Side-chain changes in a minibinder against a DUF123 domain-containing protein

A tryptophan at the very end of the chain marked one edge of the binding site on the target, a DUF123 domain-containing protein from Sulfolobaceae. The rest of the site comprised an exposed strand and a largely nonpolar surface bordered by charged residues. The binder had 82 residues. All structures and all effects on binding described here came from computation, not experiment.

Target sequence: MKGYIAFLRCRGGEVRTKAKAFHIEDGFYAYVGSCGKNCAKRVSRHMKREKSKKHWHIDYLTSELCEVTAVLVLNRGEKEIVNYMFKRGYHHVKGFGSSDDNTFPSHLFKIDMISLLSSISSLLKW

Starting binder sequence: QEEEMEKEMQKFFQEIKEALKKVNDTLAKFFAKLEFVIEKNDGRPVLIIYAFDDDDGDDDDDIEKLIKLIMLLIAYFILLRN

Co-folded model of the target and the binder:
């Protein structure tokens, strides 16, 4: 089973899905999803702004406020990856991408790039 | 500019790999199996990383460390992108 993390650069604003509105801050986000049958096709879809039909919550992000900057594809299921993101304590956007998930309240996380970059020097000192 | 970015990413990848060999051989082996591609989307570079390993060592601690290292790679790429 294969999942992915899509890394997004977003402008601030509001994203309206069919059921709910979400506040997005200017900055970086990570969205966790599943590949389905073909990871490359799913990744390619998220890189495009124009979509004839929005199927997933991330489609509402990539069509307006956000662009994909990076994608990590893993041999792990979507929920397993979401569990990691919560374990690390990333802030989440409540209710985003989680309507089918009884365990986790979000699949969209705010990422502090300054904090991540500051960790690079400690890694290189090993 | 894209060729320079790819060279910088390869350099950083090698530095992490060498650092890992000194402290965690298992994680170093996982990291060495990573593949990445830089693709253009409307003239802007996008980093795609595939972390597919066939190793049945699915210790949650190792995968968490691997994801953290990959997120550091991505953060560095985003810095270079700007």
């Amino acid at each position: 089973m294969k999942g992915y993390i899509a890394f997004l650069r977003c402008r601030g604003g509001e994203v309206r899905t069919k059921a709910k509105a979400f506040h997005i801050e200017d900055g970086f986000y990570a969205y966790v999803g599943s590949c389905g049958k073909n990871c490359a096709k799913r990744v390619s879809r998220h890189m495009k702004r124009e979509k004839s039909k929005k199927h997933w919550h991330i489609d509402y992000l990539t069509s307006e406020l956000c662009e994909v900057t990076a994608v990590l594809v893993l041999n792990r299921g979507e929920k397993e990856i979401v569990n990691y993101m919560f374990k690390r304590g990333y802030h989440h956007v409540k209710g985003f991408g989680s309507s089918d998930d009884n365990t986790f309240p979000s699949h969209l996380f705010k990422i502090d790039m300054i904090s991540l970059l500051s960790s690079i020097s400690s890694l290189l000192k090993w | 500019q894209e060729e320079e970015m790819e060279k910088e990413m390869q350099k950083f990848f090698q530095e992490i790999k060498e650092a890992l060999k000194k402290v965690n051989d298992t994680l170093a082996k996982f990291f060495a199996k990573l593949e990445f591609v830089i693709e253009k989307n409307d003239g802007r570079p996008v980093l795609i990383i595939y972390a597919f390993d066939d190793d049945d060592g699915d210790d949650d601690d190792d995968i968490e460390k691997l994801i953290k290292l990959i997120m550091l790679l991505i953060a560095y790429f985003i810095l270079l992108r700007n």

In the starting model, binder residues 47 to 51 paired with the target strand through backbone hydrogen bonds to Thr69, Val71 and Val73. The binder's third helix lay across target Phe7, Tyr84 and the helix carrying Leu116 and Ile120, while its first helix reached target Trp126. Each step altered the reference, meaning the best design up to that point.

Step 1. Binder isoleucine 49, in the pairing strand, was changed to tryptophan. The isoleucine had touched target Leu72 and made backbone bonds to Val71 and Val73. With tryptophan, the binder was predicted to rank far below the reference. The backbone bonds survived, but the Leu72 contact was lost, the binder shifted, and its Phe52 left target Val73 and Leu74. The indole ring was probably too large for this space.

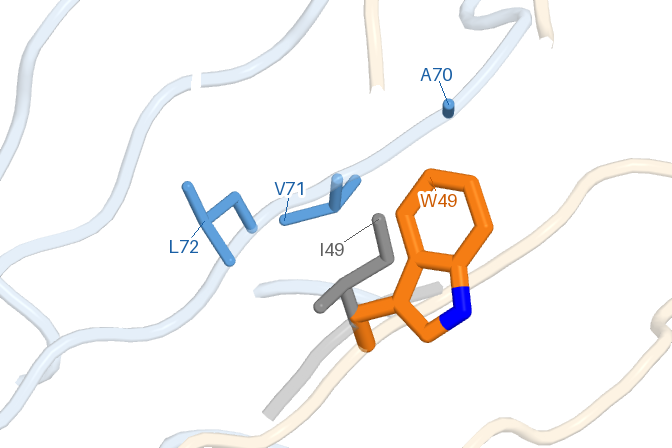
Isoleucine 49 to tryptophan, with the old side chain in gray, the new one in orange, and target Ala70, Val71 and Leu72 in blue. The close-ups each come from a single predicted structure, whose polar contacts are dashed; the text follows the consensus of the predictions, so the two can differ.

Step 2. Binder isoleucine 67, which rested on target Leu74 and Tyr84 from the third helix, became leucine. The variant's modelled grip was about as tight as before. Leucine kept both contacts, suggesting that either isomer could fill this nonpolar spot. Binder Glu64 lost its salt bridge to target Lys87 at no evident cost.

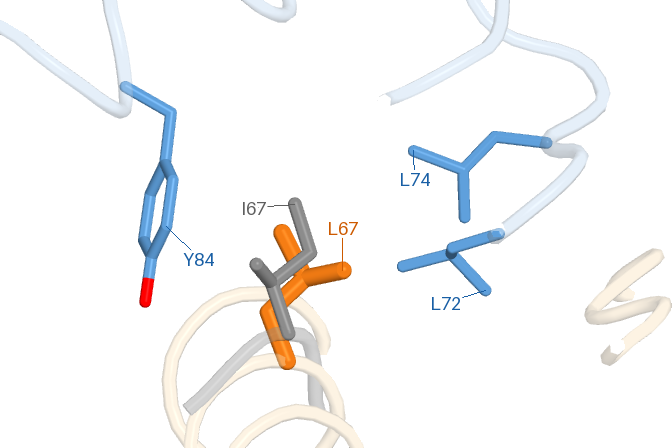
Isoleucine 67 to leucine, beside target Leu72, Leu74 and Tyr84.

Step 3. The change was aspartate 58 to glutamine, in a binder loop that grazed target Arg76. Computed binding held. Glutamine lay more fully against the arginine but gave up the negative charge, and binder Leu20 and Val23 slipped off target Trp126. Gains and losses may have cancelled.

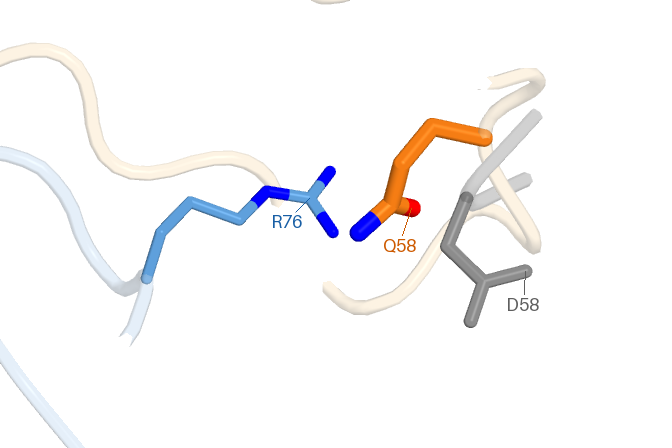
Aspartate 58 to glutamine, near target Arg76.

Step 4. Binder phenylalanine 77, in the third helix and only brushing target Thr69, was changed to leucine. Engagement was predicted to be impaired. Leucine had no lasting target contact, and contacts elsewhere rearranged, with binder Asp53 losing its hydrogen bond to target Asn75. The ring may have supported the binder's own fold.

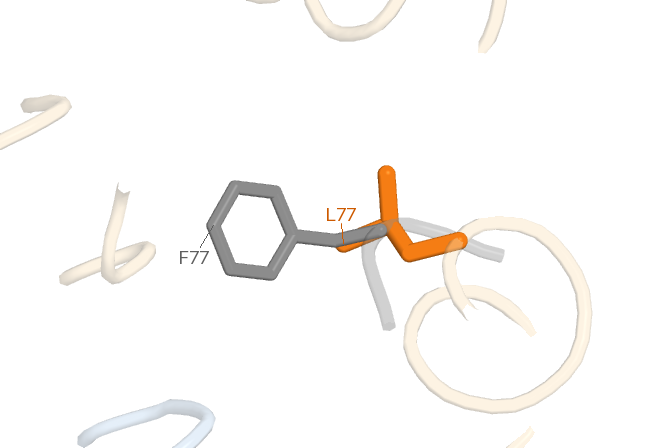
Phenylalanine 77 to leucine, with the old binder laid onto the new pose and no target residue near enough to draw.

Step 5. Two binder changes came together, leucine 47 to tyrosine and isoleucine 63 to leucine. Leu47 had made backbone bonds to target Thr69 and Val71, and Ile63, in the third helix, had touched target Arg76. With both changes, the binder likely ranked below the reference. Strand pairing persisted and Leu63 additionally reached target Glu80, but the binder lost its hydrogen bond to Asn75 and its Leu20 and Val23 contacts with Trp126. These losses may have mattered, though neither change could be singled out.

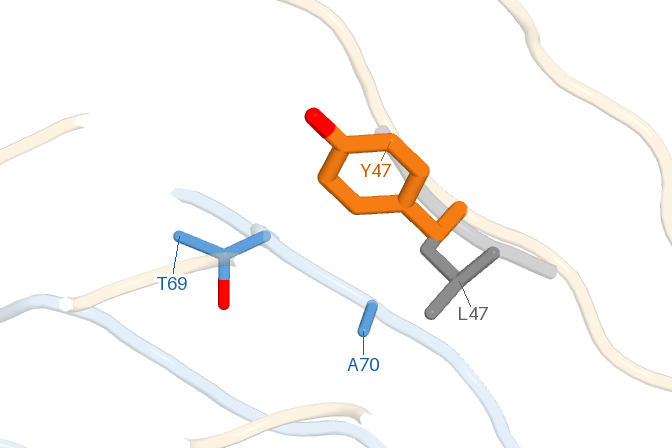
Leucine 47 to tyrosine, beside target Thr69 and Ala70.

Step 6. Binder alanine 75, facing target Leu116 and Leu117 from the third helix, became valine. The predicted grip was no tighter or looser. Valine also reached target Met113, so there appeared to be room for it, although its weaker preference for helices may have offset the added packing.

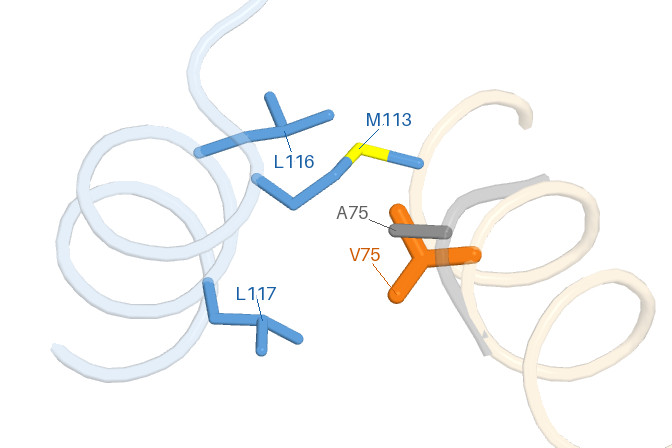
Alanine 75 to valine, against target Met113, Leu116 and Leu117.

Step 7. The change was aspartate 60 to asparagine, early in the binder's third helix, where the aspartate had no consistent target partner. Binding held in the model. Asparagine only skimmed target Glu80, and removing this peripheral charge seemed to matter little.

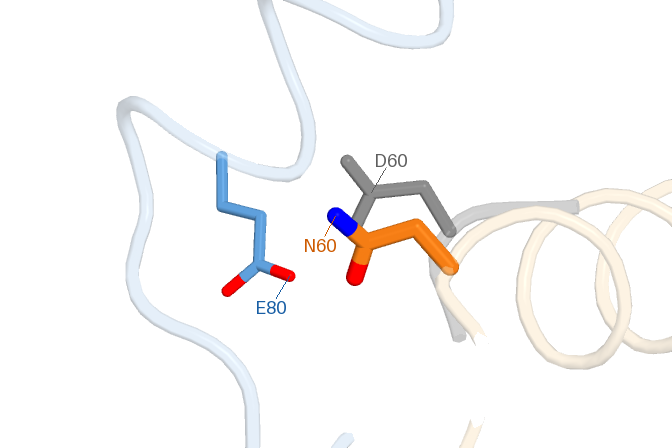
Aspartate 60 to asparagine, near target Glu80.

Step 8. Binder leucine 69, in the third helix and touching target Leu123, was changed to valine. Engagement was predicted to be enhanced, and the variant became the reference. The shorter valine had no steady hold on the target, and binder Leu20 lost touch with Trp126. The contacts did not explain the gain.

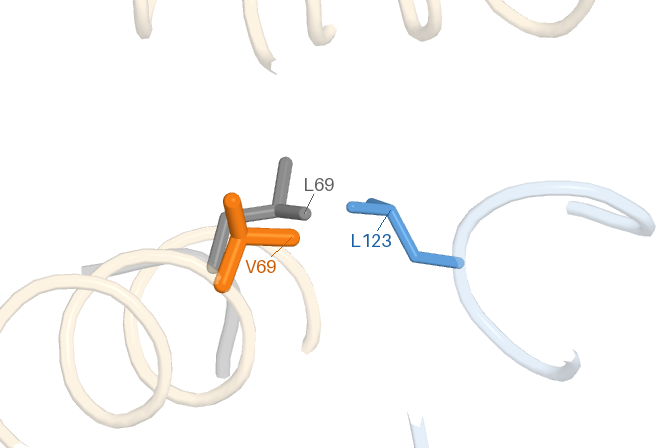
Leucine 69 to valine, near target Leu123.

Step 9. Glutamate 64 to serine was combined with isoleucine 70 to tyrosine, both in the binder's third helix. Glu64 had formed a salt bridge with target Lys87, and Ile70 had touched target Leu72. With this pair, the binder was expected to rank below the reference. Ser64 touched target Tyr84 and Tyr70 spanned target Leu72 and Leu74, while binder Asp60 and Ile63 lost contact with Tyr84. The missing charge, crowding by the new ring, or both could have been responsible.

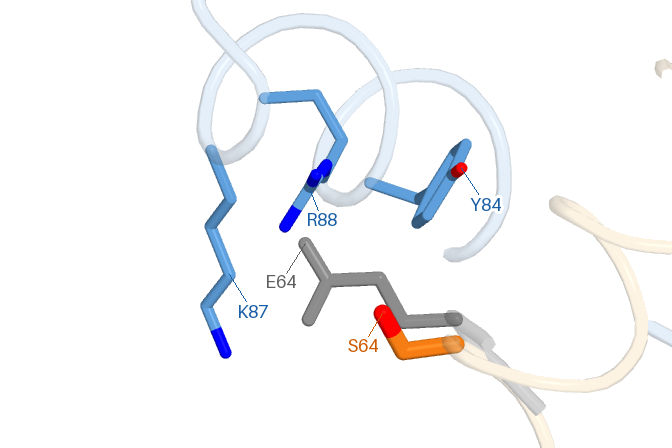
Glutamate 64 to serine, beside target Tyr84, Lys87 and Arg88.

Step 10. Binder aspartate 42, a loop residue without a regular target contact, became glutamate. The variant's computed grip stayed about the same. The longer side chain just reached target Arg49, probably too marginally to benefit from the opposite charge.

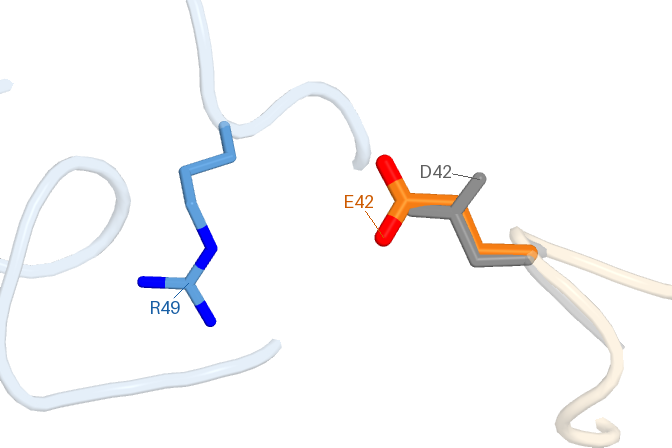
Aspartate 42 to glutamate, near target Arg49.

Step 11. The change was lysine 68 to aspartate, in the binder's third helix, where the lysine had placed a positive charge close to target Arg88. Predicted binding improved, and the variant became the reference. Aspartate formed a salt bridge with Arg88 and a hydrogen bond with target Tyr84, and binder Glu64 also paired with Arg88. Turning repulsion into attraction was the likely reason, and apparently outweighed the loss of binder Asp60 and Ile63 contacts with Tyr84.

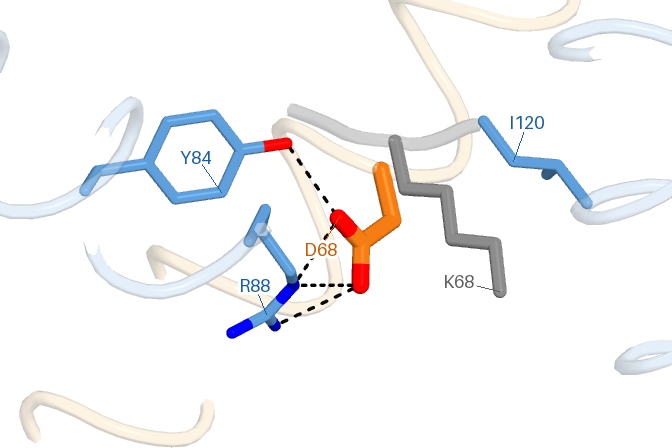
Lysine 68 to aspartate, with target Tyr84, Arg88 and Ile120.

Step 12. Binder isoleucine 67, still against target Leu74 and Tyr84, was changed to leucine in the new reference. Engagement was predicted to be preserved. Leucine again kept both partners, and binder Asp68 gained a backbone hydrogen bond with Tyr84. The position seemed indifferent to where the side chain branched.

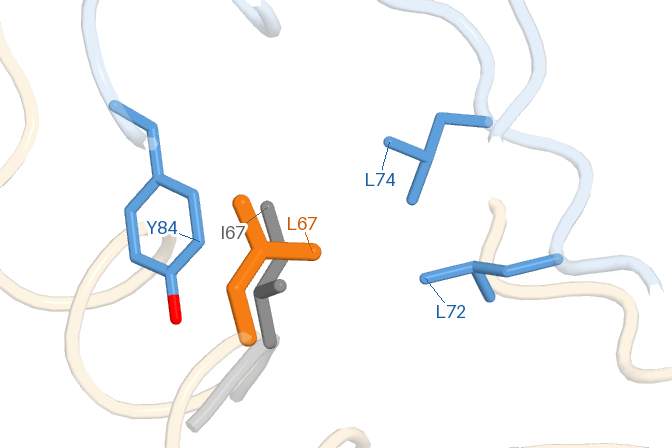
Isoleucine 67 to leucine, with target Leu72, Leu74 and Tyr84.

Step 13. The binder received aspartate 53 to leucine and methionine 71 to glutamate. Asp53, in a loop, had formed a salt bridge with target Arg76, and Met71 had nestled among target Phe7, Tyr90 and Leu116. With these changes, the binder likely ranked far below the reference. Leu53 lay against Arg76 without the charge pairing. Glu71 bonded instead with target Tyr84 and Arg88, and binder Glu64 lost its bridge to Arg88. Vacating a nonpolar pocket was a plausible cause, although the two changes were not tested separately.

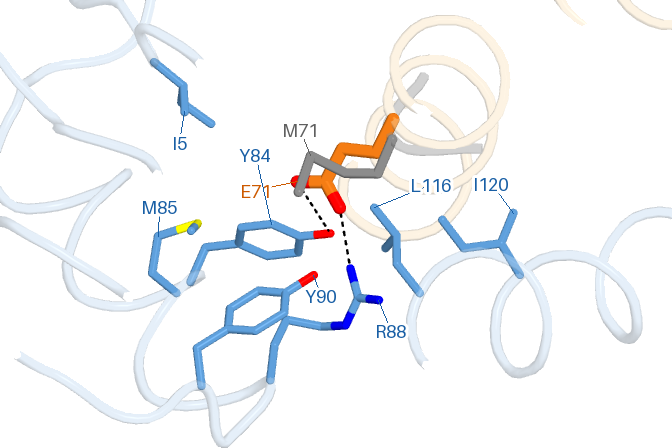
Methionine 71 to glutamate, among target Tyr84, Met85, Arg88, Tyr90 and Leu116.

Step 14. Isoleucine 49 to valine was paired with leucine 72 to isoleucine in the binder. Ile49 had touched target Leu72 from the pairing strand, and the binder's own Leu72 had met target Leu117 and Ile120 from the third helix. The variant's modelled grip was tighter, and it became the reference. Val49 kept the packing and backbone bonds, while Ile72 retained only Ile120. Binder Phe12, Asp68 and Val69 settled against target Ile120, Arg88 and Leu123, respectively. The more compact side chains may have allowed closer seating, but the credit could not be divided.

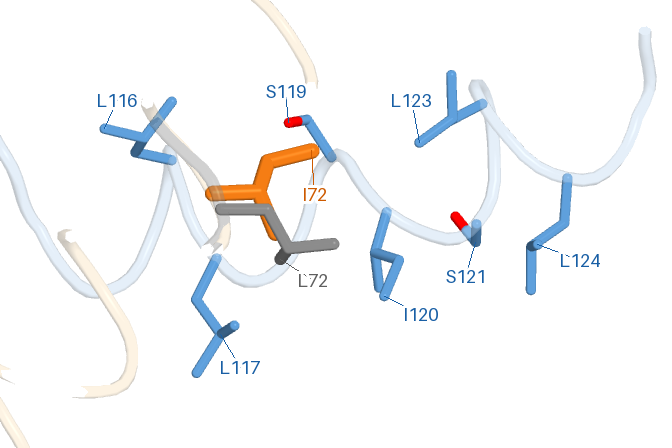
Leucine 72 to isoleucine, facing target Leu116, Leu117, Ile120 and Leu123.

Step 15. The change was leucine 20 to valine, in the binder's first helix, where the leucine no longer had a stable target contact. Computed binding worsened. Valine had none either, and binder Ile16 gained one with target Ile120. The interface offered no explanation, but a smaller, β-branched residue may have weakened the helix or its packing within the binder.

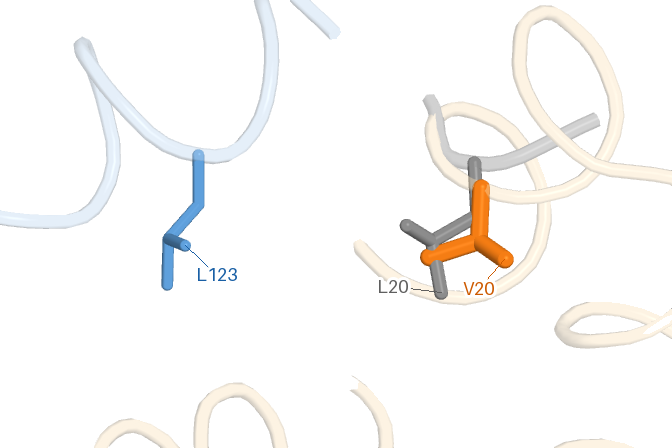
Leucine 20 to valine, near target Leu123.

Step 16. Isoleucine 67 to leucine was combined with arginine 81 to alanine in the binder's third helix. Ile67 had touched target Leu74 and Tyr84, while Arg81 had formed a salt bridge with target Glu67 and leaned on Thr69. Engagement was expected to be preserved. Leu67 kept its partners and Ala81 had none, while binder Arg44 packed against Glu67. Since the leucine alone had been neutral twice, the Arg81 bridge was probably dispensable.

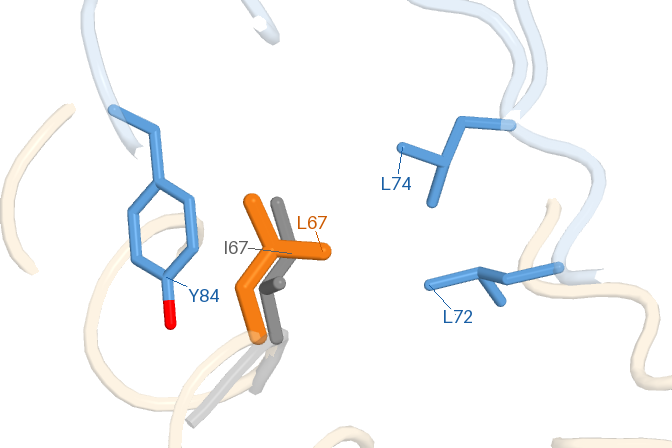
Isoleucine 67 to leucine, next to target Leu72, Leu74 and Tyr84.

Step 17. Binder asparagine 24, a loop residue in glancing contact with target Trp126, became serine. With serine, the binder likely ranked alongside the reference. The contact disappeared, suggesting that it had contributed little.

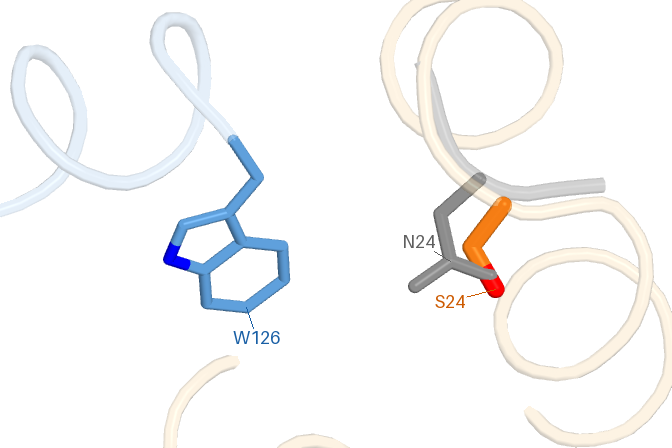
Asparagine 24 to serine, near target Trp126.

Step 18. Binder leucine 79, late in the third helix and covering target Met113, Ile114 and Leu117, was changed to valine. The predicted grip was essentially unchanged. Valine only brushed those residues, and binder Asp53 lost its hydrogen bond to target Asn75. Full coverage of this end of the patch was apparently not required.

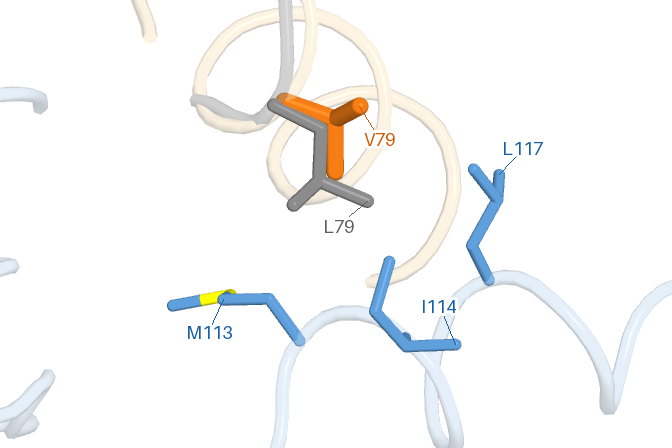
Leucine 79 to valine, opposite target Met113, Ile114 and Leu117.

Step 19. The change was lysine 65 to arginine, in the binder's third helix, where the lysine had lightly touched target Arg88 and Trp126. Modelled binding held. Arginine lay against Trp126, as its flat charged group often does with aromatic rings, but this contact at the rim seemed to add little.

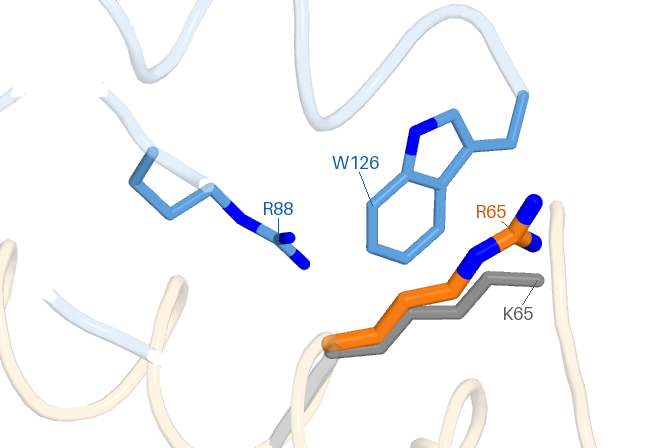
Lysine 65 to arginine, with target Arg88 and Trp126.

The best design overall was the reference from step 14. It carried leucine 69 to valine, lysine 68 to aspartate, isoleucine 49 to valine and leucine 72 to isoleucine. It was predicted to bind far better than the starting design, and its interface was modelled with confidence.

Final binder sequence: QEEEMEKEMQKFFQEIKEALKKVNDTLAKFFAKLEFVIEKNDGRPVLIVYAFDDDDGDDDDDIEKLIDVIMILIAYFILLRN

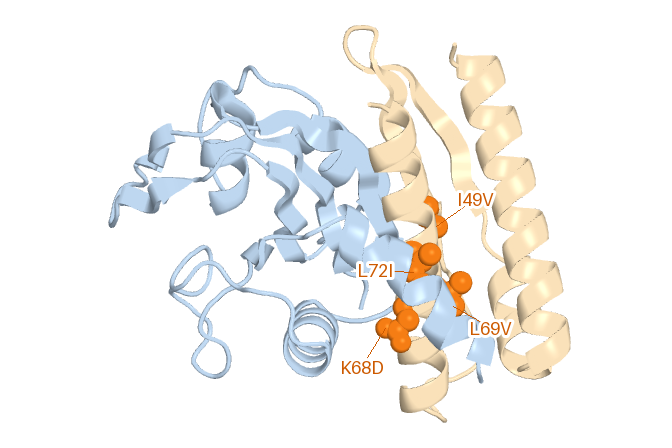
The final complex, with the target in pale blue, the binder in pale orange, and side chains that differ from the start as orange spheres.

The predictions favored a binder that paired its backbone at positions 47, 49 and 51 with target Thr69, Val71 and Val73, with a compact, branched side chain at 49 against target Leu72. They also favored a nonpolar face on the third helix: isoleucine or leucine at 67 against target Leu74 and Tyr84, methionine at 71 among target Phe7, Met85, Tyr90 and Leu116, and modest aliphatic residues at 69, 72 and 75 along the target helix bearing Ile120 and Leu123. Beside that face, target Lys87 and Arg88 were best met by acidic residues, with aspartate at binder position 68 and glutamate retained at 64.

The predictions disfavored tryptophan at binder position 49, lysine at 68, and the smaller residues tried in place of binder Leu20 and Phe77, even though those two made little target contact. On the weaker evidence of paired changes, they also argued against a charge at 71 and tyrosine at 47 or 70. Binder positions 24, 42, 58, 60, 65, 79 and 81 tolerated the substitutions tried, and added contacts at the rim brought no predicted gain on their own.